# Side-chain substitutions in a nanobody against a tetratricopeptide repeat protein

The starting design was a nanobody (VHH) modelled with its CDR2 and CDR3 loops against the helices of a tetratricopeptide repeat protein from Actinomycetes.

Target, possibly one domain of the protein: STLLSRANLASAYASAGRTAEAIPLYERTLTDSERILGPHHPDTLVTRDNLASLRGSDDGVPADGSDQ

Starting nanobody: QVQLVESGGGLVQPGGSLRLSCAASGFTSSEFRRSRVGWFRQAPGQGLEAVAAIYASPGITYYADSVKGRFTISRDNSKNTLYLQMNSLRAEDTAVYYCAANVRRYVFDFKYYDYWGQGTLVTVSS

Structure prediction before any mutation:
């Protein structure tokens, strides 16, 4: 339930363009989902895909390296 | 206006191979590249099963345990085409196979897809 609630909230922030608020929610959801469900579980894969999409070019690495 | 058309189904003996294709039309130039695409199947009298999917992000793919190591999903963005290479086929792989695509962003339900093809029959029989 916590995973589902957090995923819903992250998706809402992302859909509203509130990327900075969505990213930490997806990161926590991903960490928990990998631990609880496993790295290959389809819910984990969806979360990973959504997070990568928020971070830009879909490669999962910051595009400009400005993150220090 | 978006259409997905599957092809490549047919009758094959156990241990054989087939390659399914799914031609997508009506997508904008970038929509197919960014879409989540997948293959589902339904055997007679059974529910719909997710077989394999390619997500928008490079390297994120899903395979059902029943097909892992035997099936390979791929796509060619220059042709707006999704493929499923099916090797070492078994009788339990007999089903109608459906192509699906989702262009909606940030969907958390892994089975949610906007567009579906009409299906192609694969029969694996001695």
């Amino acid at each position: 339930s916590t995973l589902l609630s957090r995923a819903n909230l992250a998706s809402a922030y992302a859909s509203a363009g509130r990327t900075a608020e969505a990213i930490p929610l997806y990161e926590r959801t991903l960490t928990d989902s990998e631990r609880i469900l496993g790295p290959h579980h389809p819910d984990t894969l969806v979360t990973r895909d959504n997070l990568a999409s928020l971070r830009g070019s879909d490669d999962g690495v910051p595009a400009d390296g400005s993150d220090q | 206006q978006v259409q997905l058309v599957e092809s490549g189904g047919g009758l094959v003996q156990p241990g054989g191979s087939l390659r399914l294709s799914c031609a997508a039309s009506g997508f904008t130039s970038s929509e197919f590249r960014r879409s989540r695409v997948g293959w589902f199947r339904q055997a007679p009298g059974q529910g719909l099963e997710a077989v394999a999917a390619i997500y928008a992000s490079p390297g994120i793919t899903y395979y059902a345990d029943s097909v892992k190591g035997r099936f390979t999903i791929s796509r060619d963005n220059s042709k707006n085409t999704l493929y499923l290479q099916m090797n070492s086929l078994r009788a339990e792989d007999t089903a109608v196979y459906y192509c699906a695509a989702n262009v909606r962003r940030y969907v958390f339900d892994f089975k949610y897809y906007d567009y579906w093809g009409q299906g192609t029959l694969v029969t694996v029989s001695s």

All structures were predicted, and each effect came from comparing computed interfaces, not from measurement. Numbering is sequential along each chain, and residues belong to the nanobody unless assigned to the target.

In CDR2, A56 and S57 hydrogen-bonded to target D49, while Y55, P58, I60 and Y62 together covered target P42, L45, V46, R48, D49 and D58. In CDR3, the backbones of Y106 and V107 hydrogen-bonded to target S11 and N50, respectively. Y106 also lay against target A14, N50 and L54, F108 against target L4, A7 and N8, and F110 against target P42. Each variant was built from and compared with the best design so far, termed the template.

1. According to the structural model, F108T increased binding to the target. The threonine gave up the phenylalanine's contact with target L4, stayed against target A7 and N8, and hydrogen-bonded to that asparagine. Elsewhere, R105 gained a hydrogen bond to the backbone of target S53. A small hydroxyl-bearing side chain may have suited the polar amide better than a large nonpolar ring. This variant became the template.

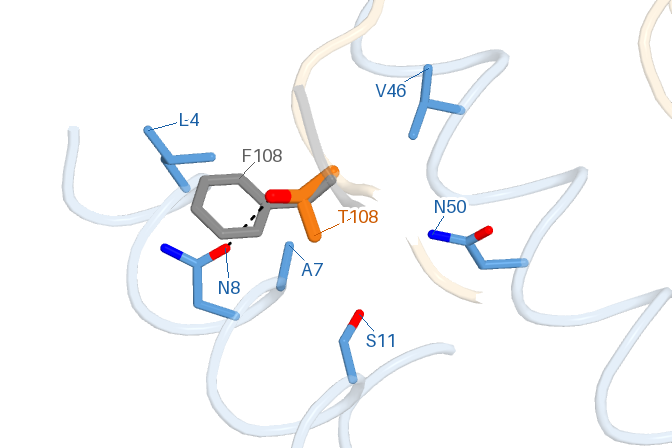
F108T near target L4, A7 and N8, with the old side chain in gray, the new one in orange and target residues in blue. Each close-up shows one of several predicted models, with close polar atoms joined by dashes; the text counts only contacts that most of the models share.

2. In the presence of K111Y, predicted binding appeared enhanced. Neither residue made steady contact with the target, so the effect was presumably indirect. Y55 gained a hydrogen bond to the backbone of target P42, and the F110 backbone gained one to target D43. Against this, D109 approached the like charge of target D43, and R105 lost its bond to the target backbone. K111Y was carried forward.

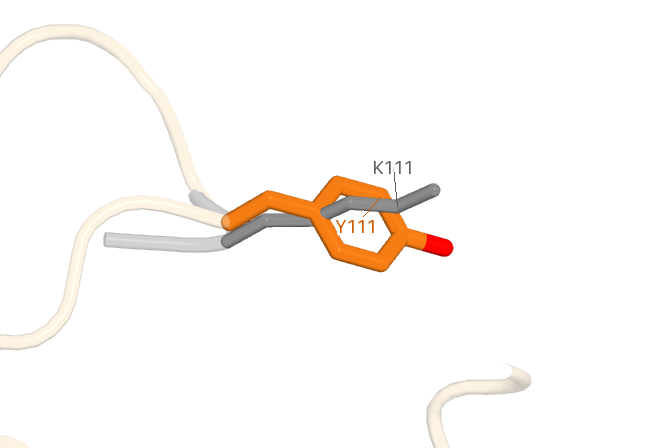
K111Y, with no target residue near enough to be drawn.

3. The modelled grip of the T108R variant on the target loosened greatly. Arginine rested against target L4 and A7 but lost both the packing and the hydrogen bond that threonine had made with target N8. A long, charged side chain was probably a poor fit where a short one could reach the amide.

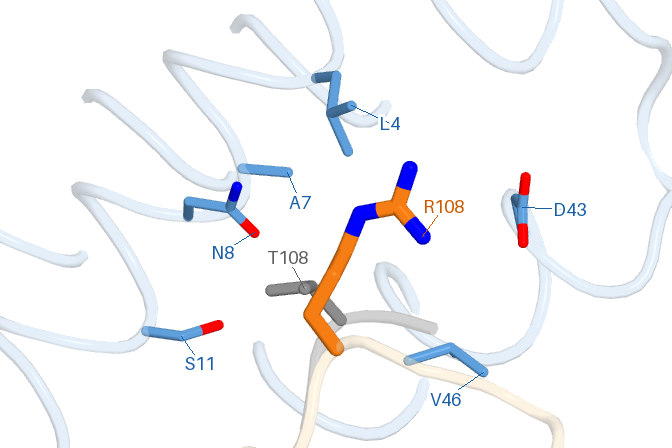
T108R beside target L4, A7 and N8.

4. For the Y55K variant, computed binding deteriorated sharply. Tyrosine had covered target L45, V46 and D49 and bonded to the backbone of target P42, whereas lysine engaged only target D49, forming a salt bridge. The nanobody shifted, and A56 and S57 lost their hydrogen bonds to that aspartate. The charge pair apparently could not make up for these bonds and the lost nonpolar packing.

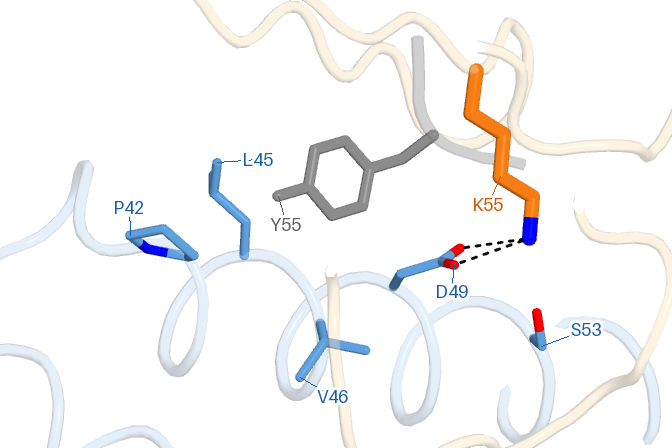
Y55K with target P42, L45, V46 and D49.

5. According to the structural model, Y106V greatly decreased binding. Tyrosine had spanned target S11, A14, N50 and L54, and with valine the nanobody could no longer be placed reliably. The short, branched side chain was presumably unable to bridge the two helices carrying these residues.

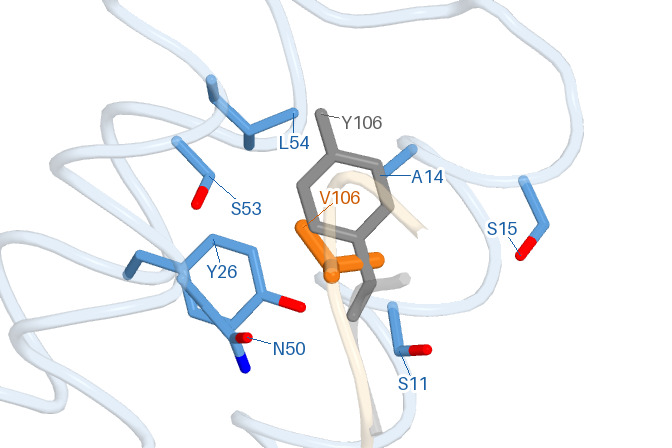
Y106V among target S11, A14, N50 and L54.

6. In the presence of Y62H and Y106R, predicted binding appeared much diminished. Y62 had lain against target P42 and L45, and Y106 against the patch around target A14 and L54, but the variant had no dependable binding geometry. More polar side chains may have suited these surfaces poorly, although the two effects could not be separated.

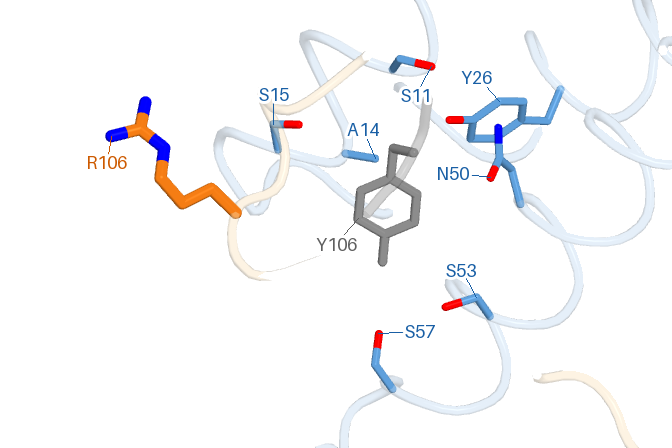
Y106R, overlaid on the template's pose, near target S11, A14 and N50.

7. The modelled grip of the variant carrying R105H and Y106S loosened severely. In the template, R105 had hydrogen-bonded to target S53, next to the surface covered by Y106. The variant's position was too uncertain for contacts to be assigned. Loss of the ring at 106 was a plausible cause, given Y106V, but R105H may have contributed.

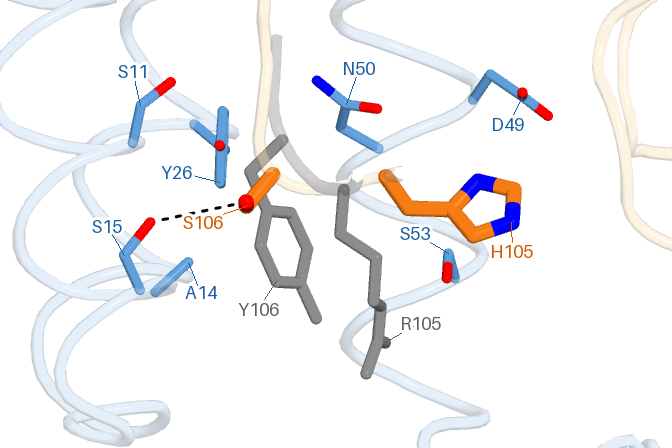
Y106S and R105H near target S11, A14, N50 and S53.

8. For the S57H variant, binding was predicted to deteriorate. Histidine kept the backbone hydrogen bond to target D49 and added contact with target A52, but the bond from the serine hydroxyl to the aspartate disappeared. That small, well-placed donor was probably worth more than the added packing.

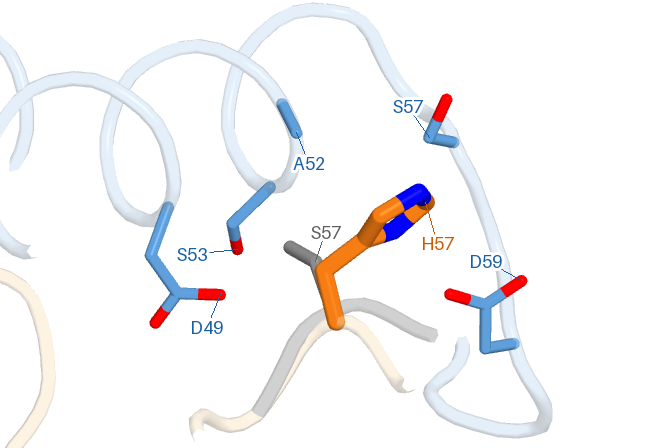
Nanobody substitution S57H beside target D49, A52 and S53.

9. According to the structural model, I60H with V107L strongly decreased binding. Isoleucine had touched target L45, R48 and D49, of which histidine retained only the arginine, while position 107 kept its backbone bond to target N50. Among other changes, Y62 left target L45 and F110 lost its bond to target D43. Uncovering target L45 offered a likely explanation, though neither substitution was examined alone.

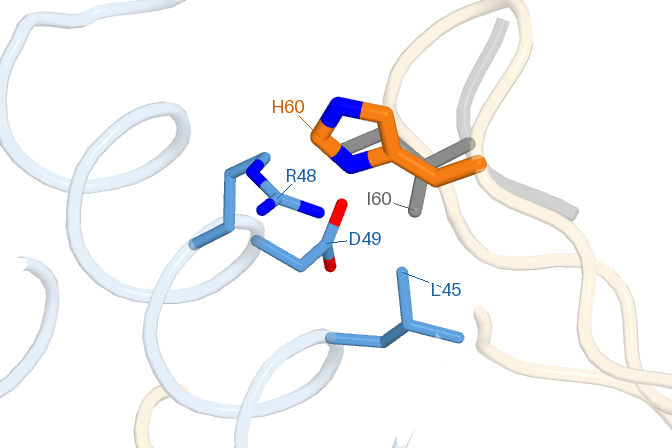
I60H facing target L45, R48 and D49.

10. In the presence of Y55R, computed binding appeared diminished. Like lysine, arginine formed a salt bridge with target D49 and gave up the tyrosine's contacts with target P42, L45 and V46. Here, however, A56 and S57 kept their hydrogen bonds to the aspartate, which may explain why the penalty was smaller than for Y55K.

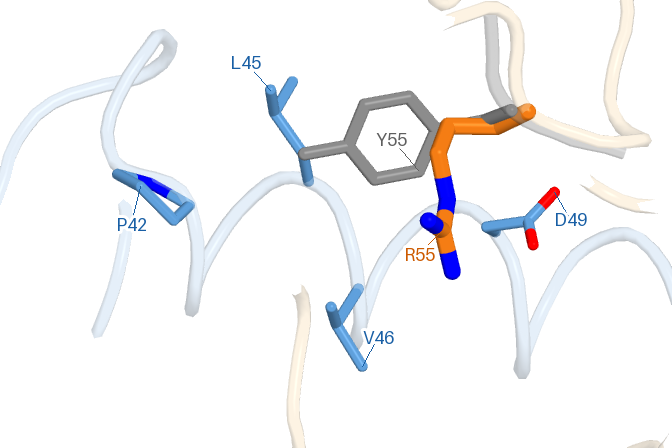
Y55R with target P42, L45, V46 and D49.

11. The predicted grip of the variant carrying R34S and Y106F neither tightened nor loosened appreciably. Serine lost the contact between R34 and target A63. Phenylalanine reproduced the tyrosine's packing and its backbone bond to target S11, suggesting that the ring mattered at 106 and the hydroxyl was dispensable. The template was left as it was.

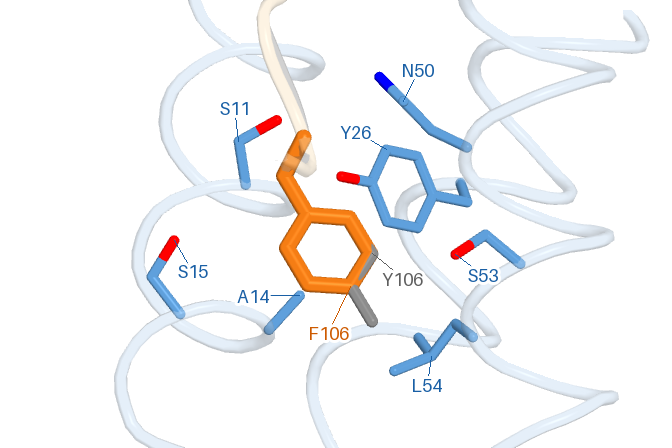
Y106F among target S11, A14, N50 and L54.

12. For the variant combining Y55W and V107E, binding was predicted to improve. Tryptophan still covered target L45, V46 and D49, without the tyrosine's bond to target P42, and glutamate preserved the backbone bond to target N50. The backbone bonds from A56 to target D49 and from F110 to target D43 were lost, but D109 no longer sat close to the latter's negative charge. A broader ring or reduced repulsion may have helped, although neither substitution could be credited alone. Both entered the template.

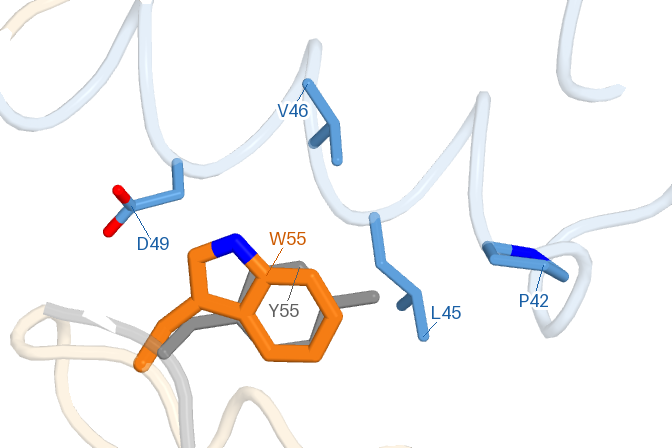
Y55W against target L45, V46 and D49.

13. According to the structural model, R33N with W55R greatly decreased binding. No reliable arrangement of the complex emerged. R33 had only grazed target D64 and S66, whereas W55 had covered target L45, V46 and D49. The earlier results with basic residues at 55 made W55R the likelier cause.

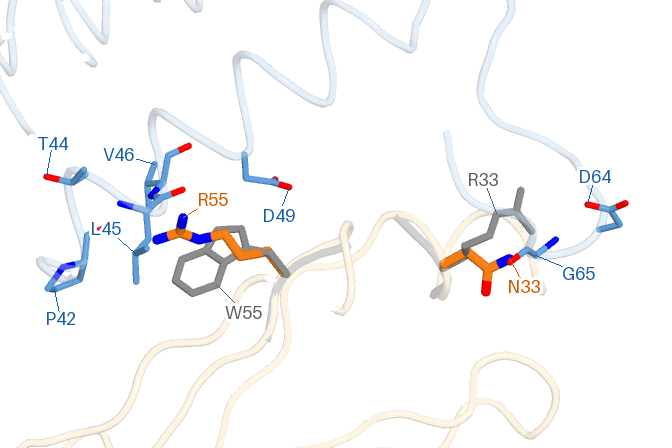
W55R and R33N, overlaid on the template's pose, with target L45, V46, D49 and D64.

14. In the presence of A56P, modelled binding appeared essentially unaffected. Alanine and proline each made only marginal contact with target D49, and Y106 gained a contact with target S15. Proline lacks a backbone NH, but position 56 no longer formed a hydrogen bond to the target in this template, which may explain the tolerance. The substitution was not retained.

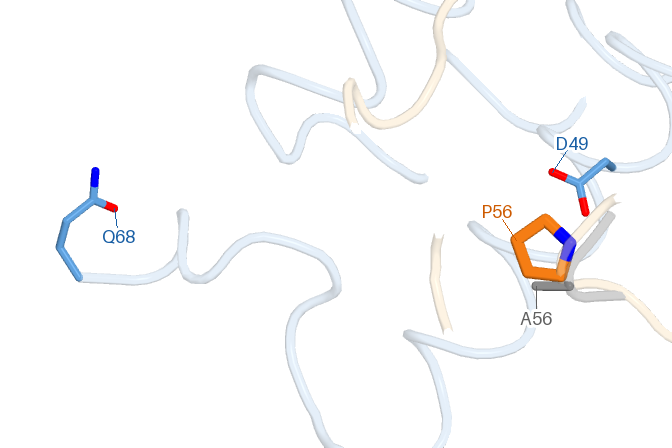
A56P near target D49 and Q68.

15. The computed grip of the F110V variant loosened markedly. Valine touched target P42 and V46, as phenylalanine had, yet the nanobody moved and Y62 lost contact with target L45. The bulk of the ring may have held the nanobody in an orientation that let CDR2 pack fully.

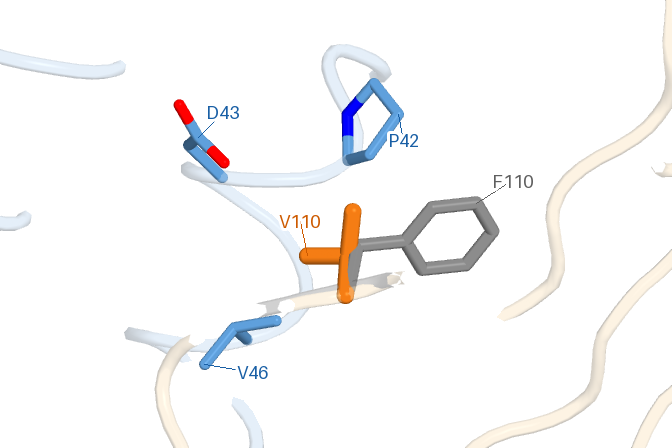
F110V beside target P42, D43 and V46.

16. For the variant combining A56P and E107Y, predicted binding deteriorated. Position 56 still brushed target D49, and position 107 kept its backbone bond to target N50. Because A56P alone had been neutral, the result pointed to E107Y, at least alongside the proline, but the contacts did not explain it.

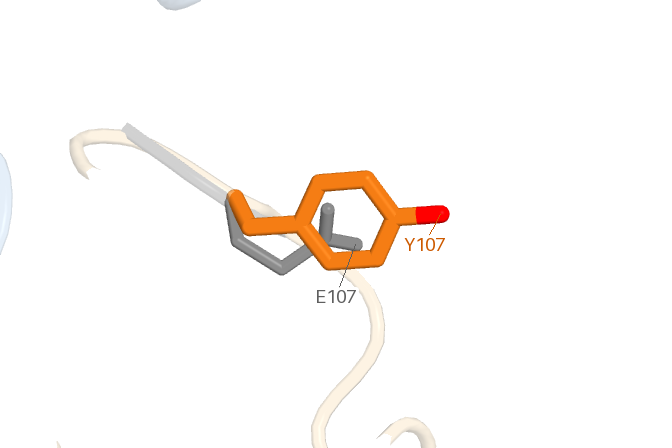
E107Y, with no target residue within drawing range.

17. According to the structural model, Y62R sharply decreased binding. Arginine kept the tyrosine's contact with target P42 but lost target L45, and the nanobody changed position. A flat aromatic ring probably matched this nonpolar proline and leucine surface better than a flexible, charged chain.

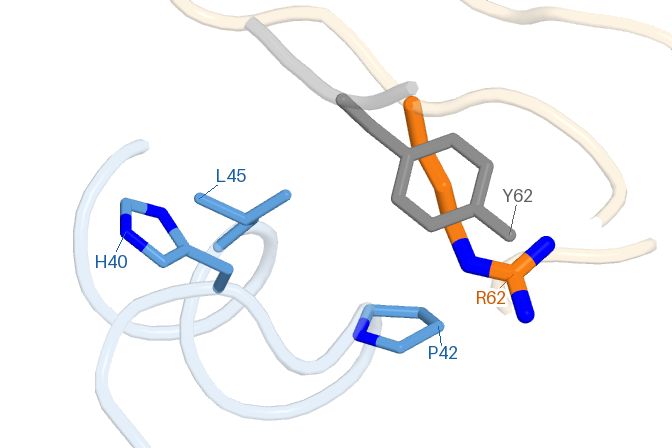
Y62R near target H40, P42 and L45.

18. In the presence of I60T and F110L, modelled binding appeared greatly diminished. Threonine retained target L45 but lost target R48 and D49, while leucine retained target P42 but lost target V46. The nanobody shifted, with Y62 leaving target L45 and Y106 reaching target S15. Both smaller side chains covered less of the target, and either could have contributed.

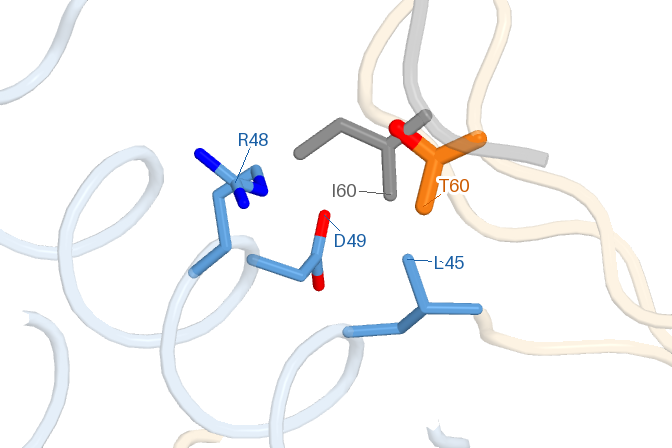
I60T facing target L45, R48 and D49.

19. The predicted grip of the variant carrying R34H and R105Y loosened. Position 34 had no persistent target contact before or after. R105 had skimmed target S15, S53 and S57, whereas tyrosine skimmed only the first. These faint contacts explained little, though removing positive charge near an acidic target may have played a part.

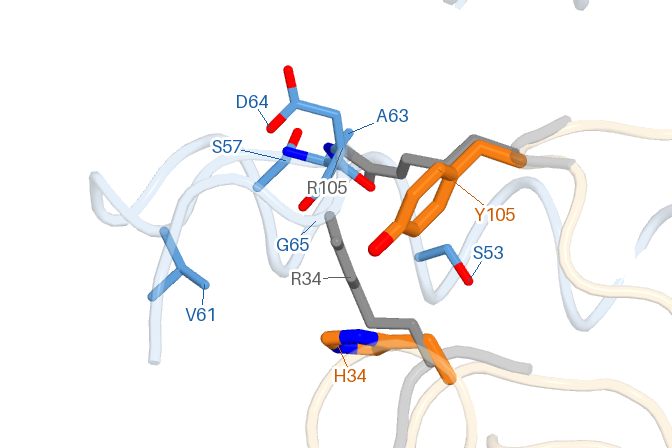
R105Y and R34H near target S53, S57, A63 and D64.

The best design was variant 12, which carried Y55W, V107E, F108T and K111Y and was predicted to bind far better than the starting design, with a confidently modelled interface.

Final nanobody: QVQLVESGGGLVQPGGSLRLSCAASGFTSSEFRRSRVGWFRQAPGQGLEAVAAIWASPGITYYADSVKGRFTISRDNSKNTLYLQMNSLRAEDTAVYYCAANVRRYETDFYYYDYWGQGTLVTVSS

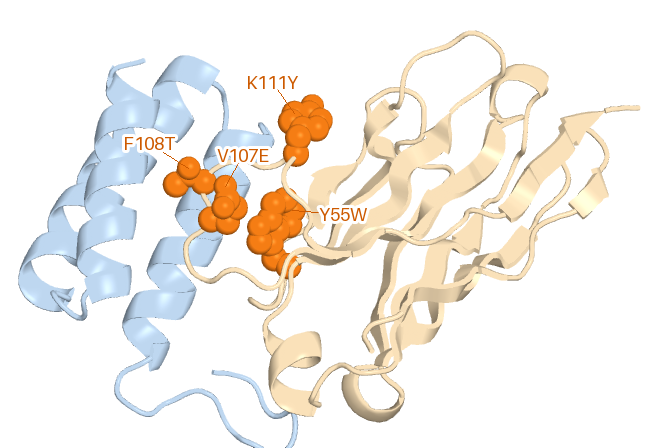
The final complex, with the target in pale blue, the nanobody in pale orange and the side chains that differ from the start as orange spheres.

Overall, the predictions favored large nonpolar or aromatic side chains over target P42, L45 and V46: tryptophan or tyrosine at 55, isoleucine at 60, tyrosine at 62 and phenylalanine at 110. They also favored an aromatic ring at 106, either tyrosine or phenylalanine, across target A14, N50 and L54. Small hydroxyl residues suited the polar sites, with S57 bonding to target D49 and T108 to target N8. Position 107 bonded to target N50 through its backbone, and glutamate there was favored in combination with W55. Tyrosine was preferred to lysine at 111 despite making no steady contact.

The predictions disfavored basic residues at 55, even when they formed a salt bridge with target D49, as well as arginine at 62 or 108, histidine at 57 and valine at 106 or 110. Paired substitutions argued, less directly, against polar residues at 60 and tyrosine at 107.